Nanobody designs against the VapC endonuclease of Treponema

The target is the type II toxin-antitoxin system tRNA(fMet)-specific endonuclease VapC: MKYFLDTNVIIDALKDKTELLRSHFEKVNSTDIYIPSIVIAELEYGALHSSNYERNKSLYELFIKEFAVIPFDRQCCESYGRIRQKLSEKGLVIGSNDMLIAATSITYSAVLVTHNVREFSRIDGLVVEDWLK

The starting nanobody, numbered sequentially like the target: QVQLVESGGGLVQAGGSLRLSCAASGFLFSITVNHWYRQAPGKEREWVAAIIPAISIAHYADSVKGRFTISRDNAKNTVYLQMNSLKPEDTAVYYCNVVPGFFDDENYDYWGQGTQVTVSS

This is the structural model for those sequences.
Amino acid sequence: MKYFLDTNVIIDALKDKTELLRSHFEKVNSTDIYIPSIVIAELEYGALHSSNYERNKSLYELFIKEFAVIPFDRQCCESYGRIRQKLSEKGLVIGSNDMLIAATSITYSAVLVTHNVREFSRIDGLVVEDWLK
Amino acid sequence: QVQLVESGGGLVQAGGSLRLSCAASGFLFSITVNHWYRQAPGKEREWVAAIIPAISIAHYADSVKGRFTISRDNAKNTVYLQMNSLKPEDTAVYYCNVVPGFFDDENYDYWGQGTQVTVSS
Repeated sequence: MKYFLDTNVIIDALKDKTELLRSHFEKVNSTDIYIPSIVIAELEYGALHSSNYERNKSLYELFIKEFAVIPFDRQCCESYGRIRQKLSEKGLVIGSNDMLIAATSITYSAVLVTHNVREFSRIDGLVVEDWLK
Repeated sequence: QVQLVESGGGLVQAGGSLRLSCAASGFLFSITVNHWYRQAPGKEREWVAAIIPAISIAHYADSVKGRFTISRDNAKNTVYLQMNSLKPEDTAVYYCNVVPGFFDDENYDYWGQGTQVTVSS
């Protein structure tokens, strides 16, 4: 089973917020964990926006270097279109980056790991897990 | 107040082993990433190893890969550096560094006072 990490999961892991998050990482093979490229873009912006870019860049780089990166590629574009159209038909609003991350997860038949379950549960066909619970 | 205390340094012959400890004390805190650094006389401080406790993943400088192992005992709030196959060029003061946050407003790292490791030929 492939697990794609949302940005907030990586941030919480780097803060070591709970034993529950650590226990989930221990149960999953690191080779089954992937990081969407959009998530890396969000981490880079977070580091640039922070008061200490070099420190925060070094920290997230330590995390991501152990996992494979999944790009938002041409295949993901079709999933994105369907997601955005369906949400529009329902009058639902979800963040632009979240739609890209969800499209990547659906395209590769992955479980999206996030604590933002309320937002992502609005997307049909997306499997979501919250490792902070 | 958070304090980091390194221990386990000393004099050892080449090929020998030492285990350094870094014990954290003070108020309750969350330790996100633990580092070991070292500084030889007349040289800049250099990074040696890091561990991310949440995912139990360790990283090493090329000069120590295969010889050093970083680990953490979460119950004791203590980080270890097991140093095997020691070489004279490993002679340095070893420092523990704890990064308590990521993107937090607290951009304050904690450093220990260091422990001397001397490797004789």

All structures and effects on binding here are computational predictions, not measurements.

1. S30N changes a CDR1 serine that hydrogen-bonds to the backbone of target K15. The design comes out ahead in the prediction and becomes the current lead. N30 loses that bond and only grazes K15, so the contacts do not explain the gain.

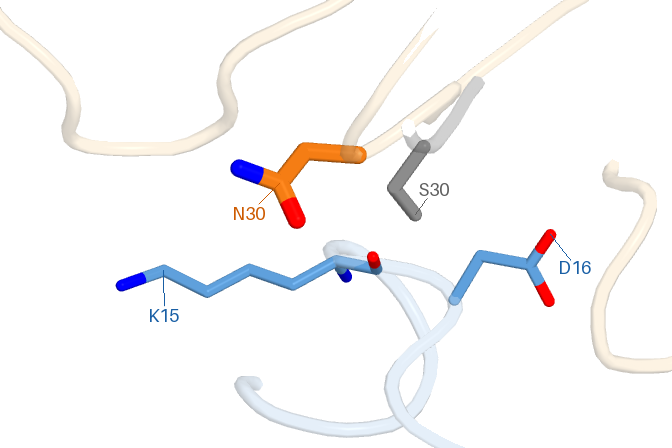
S30N near target K15 and D16, with the old side chain gray, the new one orange and target residues blue. Throughout, dashed lines are the polar contacts of just the one model drawn; the text goes by what most predictions agree on, which may be fewer bonds.

2. A54L/G101R enlarges two small residues: A54 in CDR2 rests on target A13, and G101 in CDR3 brushes target R55. The pair ranks far worse and is dropped. No reliable pose emerges. Leucine may be too bulky, or arginine may repel R55, but their effects cannot be separated.

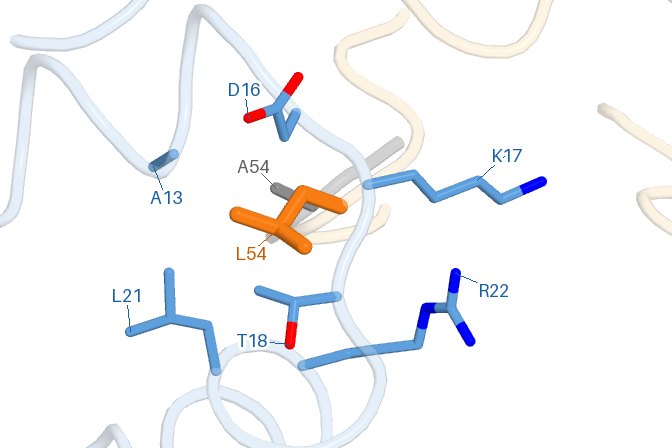
A54L with target A13, T18, L21 and R22.

3. I31N/F102M alters I31 in CDR1, which skims target L14, K15 and D16, and F102 in CDR3, which packs against target I11, L14, N56, L59 and Y60. Binding is predicted to strengthen, and both substitutions are kept. N31 makes no consistent contact, while M102 retains the phenylalanine's partners and adds a backbone-to-backbone hydrogen bond with L14. Binder D104 and D105 also engage target R55. Flexible methionine may let the loop settle better, though neither substitution is tested alone.

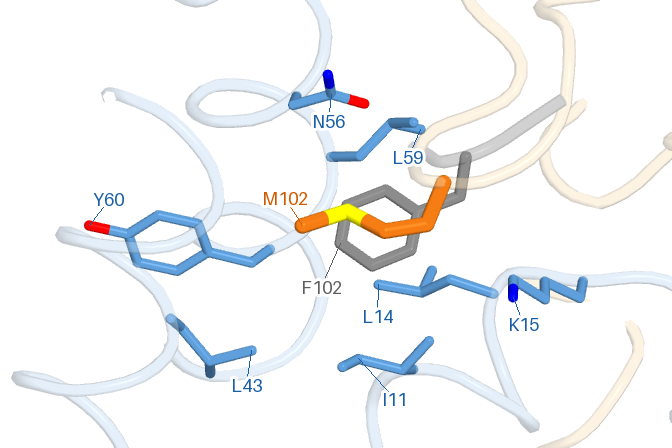
F102M among target I11, L14, N56, L59 and Y60.

4. I52S replaces a CDR2 isoleucine lying against target L62 and F63. The design falls far behind the current lead in the prediction. It has no dependable pose, probably because a small polar serine cannot cover this hydrophobic patch.

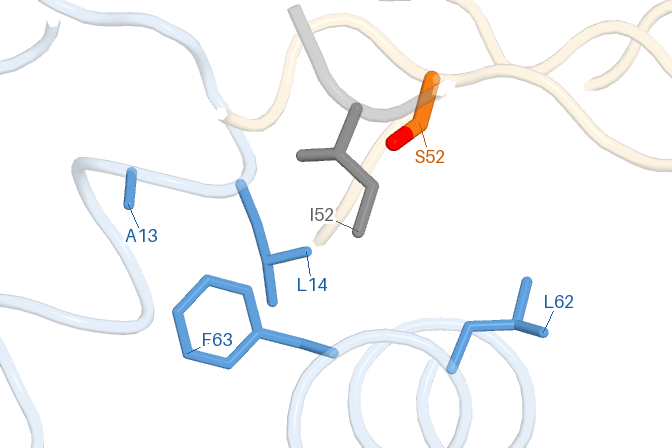
I52S beside target L62 and F63.

5. D104T/D105L removes two CDR3 charges. D104 makes a backbone hydrogen bond with target R55, while D105 hydrogen-bonds to target S51 and N56 and forms a salt bridge with R55. The change is expected to hurt and is set aside. T104 keeps the backbone bond, but L105 merely brushes S51, and binder P100 and G101 lose their bonds to R55. Losing D105's polar network is a plausible cause.

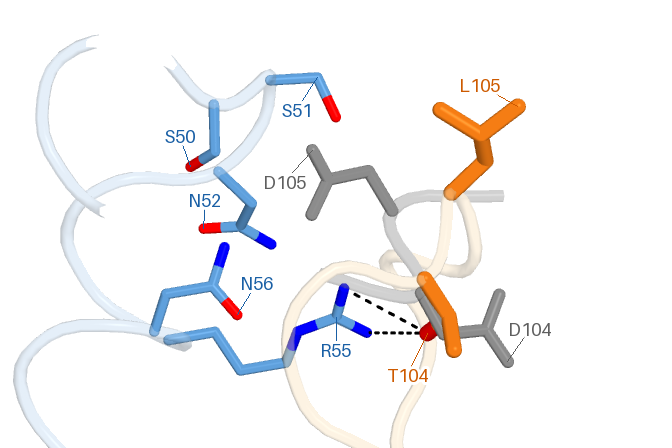
D104T/D105L near target S51, R55 and N56.

6. A50I/I52E changes two CDR2 residues that pack on target L62, with I52 also reaching F63. This design ranks far worse and is discarded. The model cannot place it with confidence. Burying a carboxylate against hydrophobic side chains is likely costly, and I50 may add crowding.

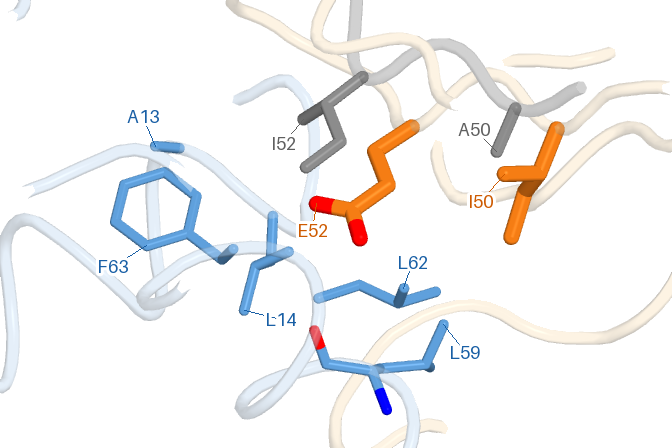
A50I/I52E facing target L59, L62 and F63.

7. F29Q swaps a CDR1 phenylalanine that only grazes target D16. The prediction is essentially unchanged, so the current lead keeps F29. Q29 finds no lasting partner, suggesting that this position contributes little.

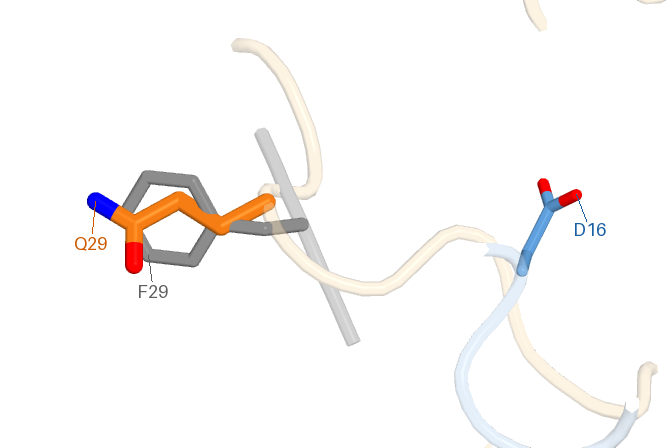
F29Q near target D16.

8. F29G/D105F revisits F29, at the edge of target D16, and D105, bonded to target S51, R55 and N56. The design is predicted to bind more weakly and is not kept. G29 has no stable contact, F105 only skims S51, and binder P100 and G101 again let go of R55. The resemblance to design 5 suggests that hydrophobic residues suit position 105 poorly, although glycine could also loosen CDR1.

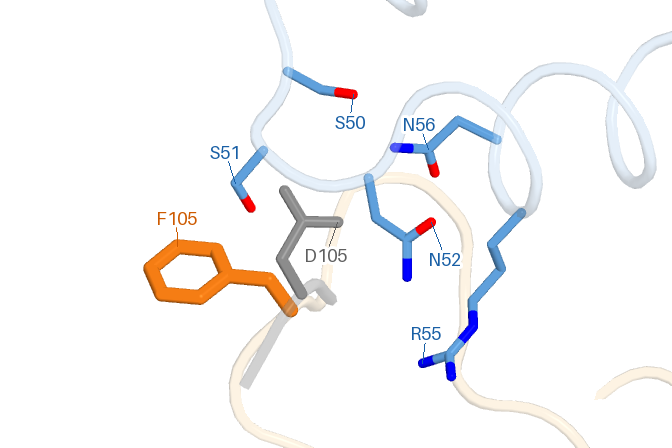
D105F near target S51, R55 and N56.

9. V33F/I52M replaces V33 in CDR1, which sits on target L59, and I52, which sits on target L62 and F63. It comes out far behind in the prediction, and the current lead stands. No convincing pose is found. Both new residues are hydrophobic, so shape is the likelier problem, whether the bulk of F33 or the unbranched chain of M52.

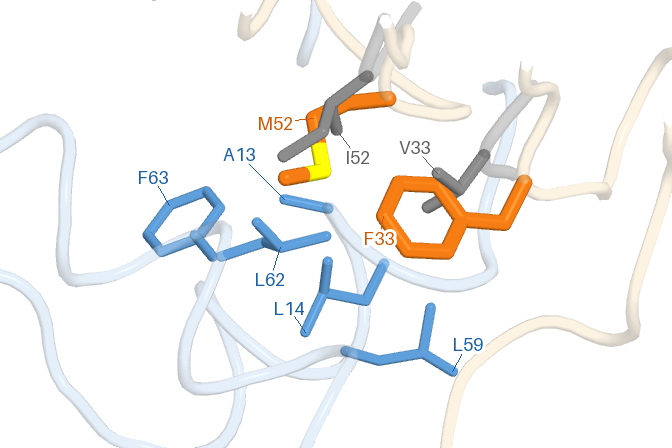
V33F/I52M with target L59, L62 and F63.

10. I57G/N107E combines substitutions at I57 in CDR2, which packs on target E66 and F67, and N107 in CDR3, which has no regular partner. The pair is expected to help and becomes the current lead. G57 just brushes E66, which binder I55 now packs against, and E107 makes a backbone hydrogen bond with target R55. CDR3 rearranges its contacts: D104 forms a salt bridge with target K15, D105 trades its R55 salt bridge for a backbone bond, and P100 and G101 release R55. Extra negative charge near these basic residues may help, but the credit cannot be divided.

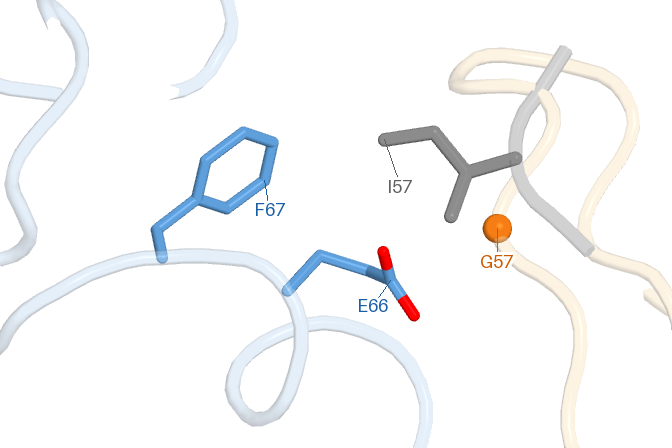
I57G beside target E66 and F67.

11. P100T replaces a CDR3 proline that packs against target R55. The design ranks better and is carried forward. T100 and G101 both make backbone hydrogen bonds with R55, and binder T32 bonds to the backbone of target L14 as M102 gives up its own bond there. Removing the proline ring probably frees the loop to arrange its backbone around R55.

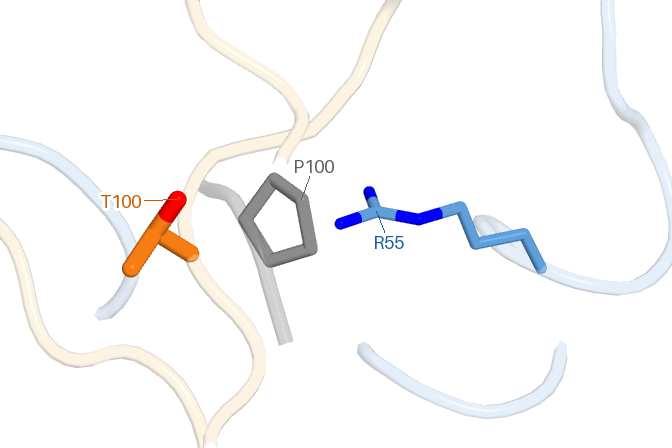
P100T beside target R55.

12. A54V enlarges the CDR2 alanine resting on target A13. Binding is predicted to weaken, so alanine stays. V54 reaches further, adding target L21, R22 and F25, yet binder T32 loses its hold on target L14 and L59, and framework R72 comes close to the like-charged target R22. The extra bulk seems to shift the nanobody, as leucine might have in design 2.

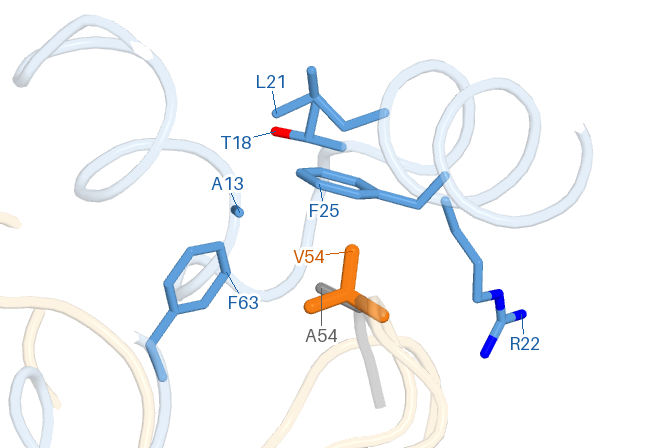
A54V among target A13, L21, R22 and F25.

13. I55L changes the branching of a CDR2 residue packed against target F25, F63, E66 and F67. The design ranks far worse and is dropped. L55 still meets the phenylalanines but loses E66, and binder T32 again comes away from target L14 and L59. The site may prefer a side chain branched at the beta carbon, with leucine's shape displacing CDR1.

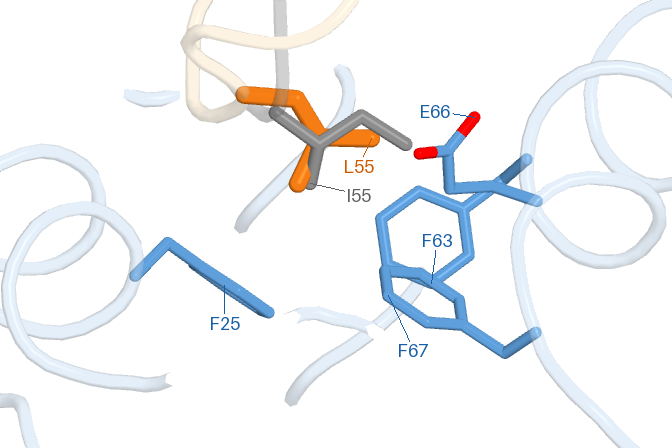
I55L against target F25, F63, E66 and F67.

14. E107Q neutralizes a CDR3 glutamate that, in the current lead, packs on target R55 and forms a salt bridge with it. The design comes out behind in the prediction, and E107 is retained. Q107 keeps the packing and hydrogen-bonds to target N56, but the salt bridge is gone, and binder G101 and D104 lose contacts too. With size nearly unchanged, the charge appears to matter.

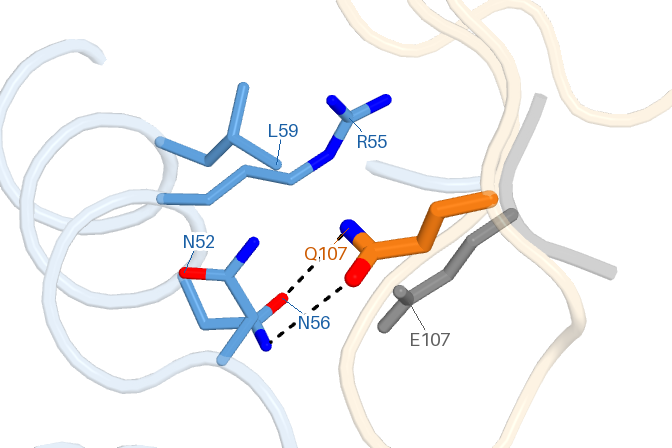
E107Q near target R55 and N56.

15. G57N/D104S changes G57 in CDR2, which grazes target E66, and D104 in CDR3, which now packs on target S50 and S51 and hydrogen-bonds to S51. The pair is predicted to bind much more weakly and is not adopted. No reliable pose remains. Serine may fail to anchor the loop, or position 57 may now need glycine's flexibility.

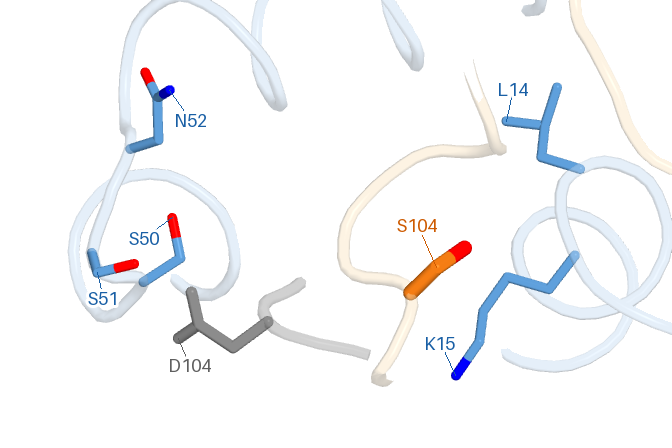
D104S laid onto the current lead's pose, near target K15, S50 and S51.

16. I55T returns to the CDR2 isoleucine lying against target F25, F63, E66 and F67. The substitution is expected to help and is kept. T55 preserves the aromatic contacts and hydrogen-bonds to E66, while binder A54 picks up target T18. Unlike leucine, threonine keeps the beta branch, and its hydroxyl probably suits the acidic rim of this patch.

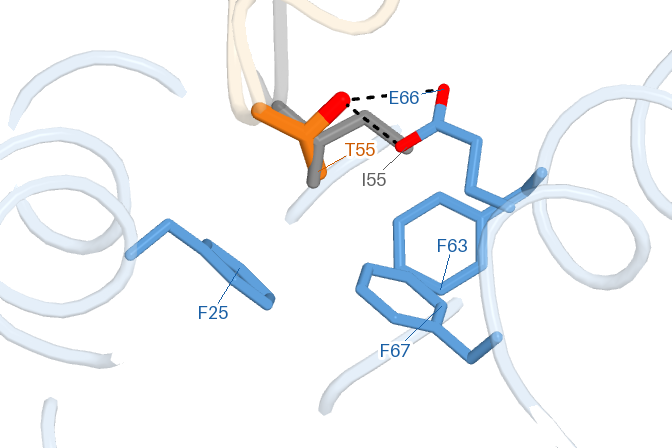
I55T against target F25, F63, E66 and F67.

Design 16 is the best overall. It carries S30N/I31N/I55T/I57G/P100T/F102M/N107E, ranks far better than the start and has a confidently predicted interface: QVQLVESGGGLVQAGGSLRLSCAASGFLFNNTVNHWYRQAPGKEREWVAAIIPATSGAHYADSVKGRFTISRDNAKNTVYLQMNSLKPEDTAVYYCNVVTGMFDDEEYDYWGQGTQVTVSS

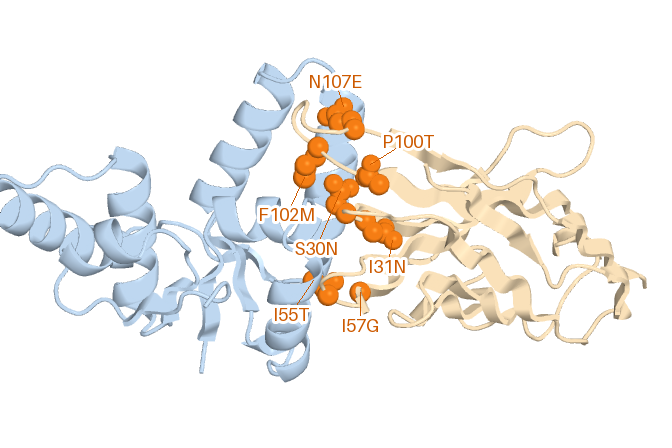
The final complex, with the target pale blue, the nanobody pale orange and side chains that differ from the start as orange spheres.

The predictions favor a binder that fits the target's hydrophobic helical surface closely. Binder V33 and I52 cover target L59, L62 and F63, while M102 and F103 supply nonpolar bulk around target I11, L14, L43 and L59. Position 54 does best as a small alanine. Position 55 favors beta-branched threonine, which meets the target's phenylalanines and, like binder H59, hydrogen-bonds to target E66. Binder T32's grip on target L14 also seems worth preserving.

Around target K15, S51 and R55, the predictions favor an acidic CDR3 with an adaptable backbone. Binder D104 bonds to S51, D105 pairs with K15, and E107 and D109 pair with R55, which also makes hydrogen bonds with the backbone of T100 and G101. The changes to avoid are extra bulk at 54, leucine at 55 and loss of the CDR3 acids. Position 52 is best left as isoleucine, since every design that replaces it ranks far worse.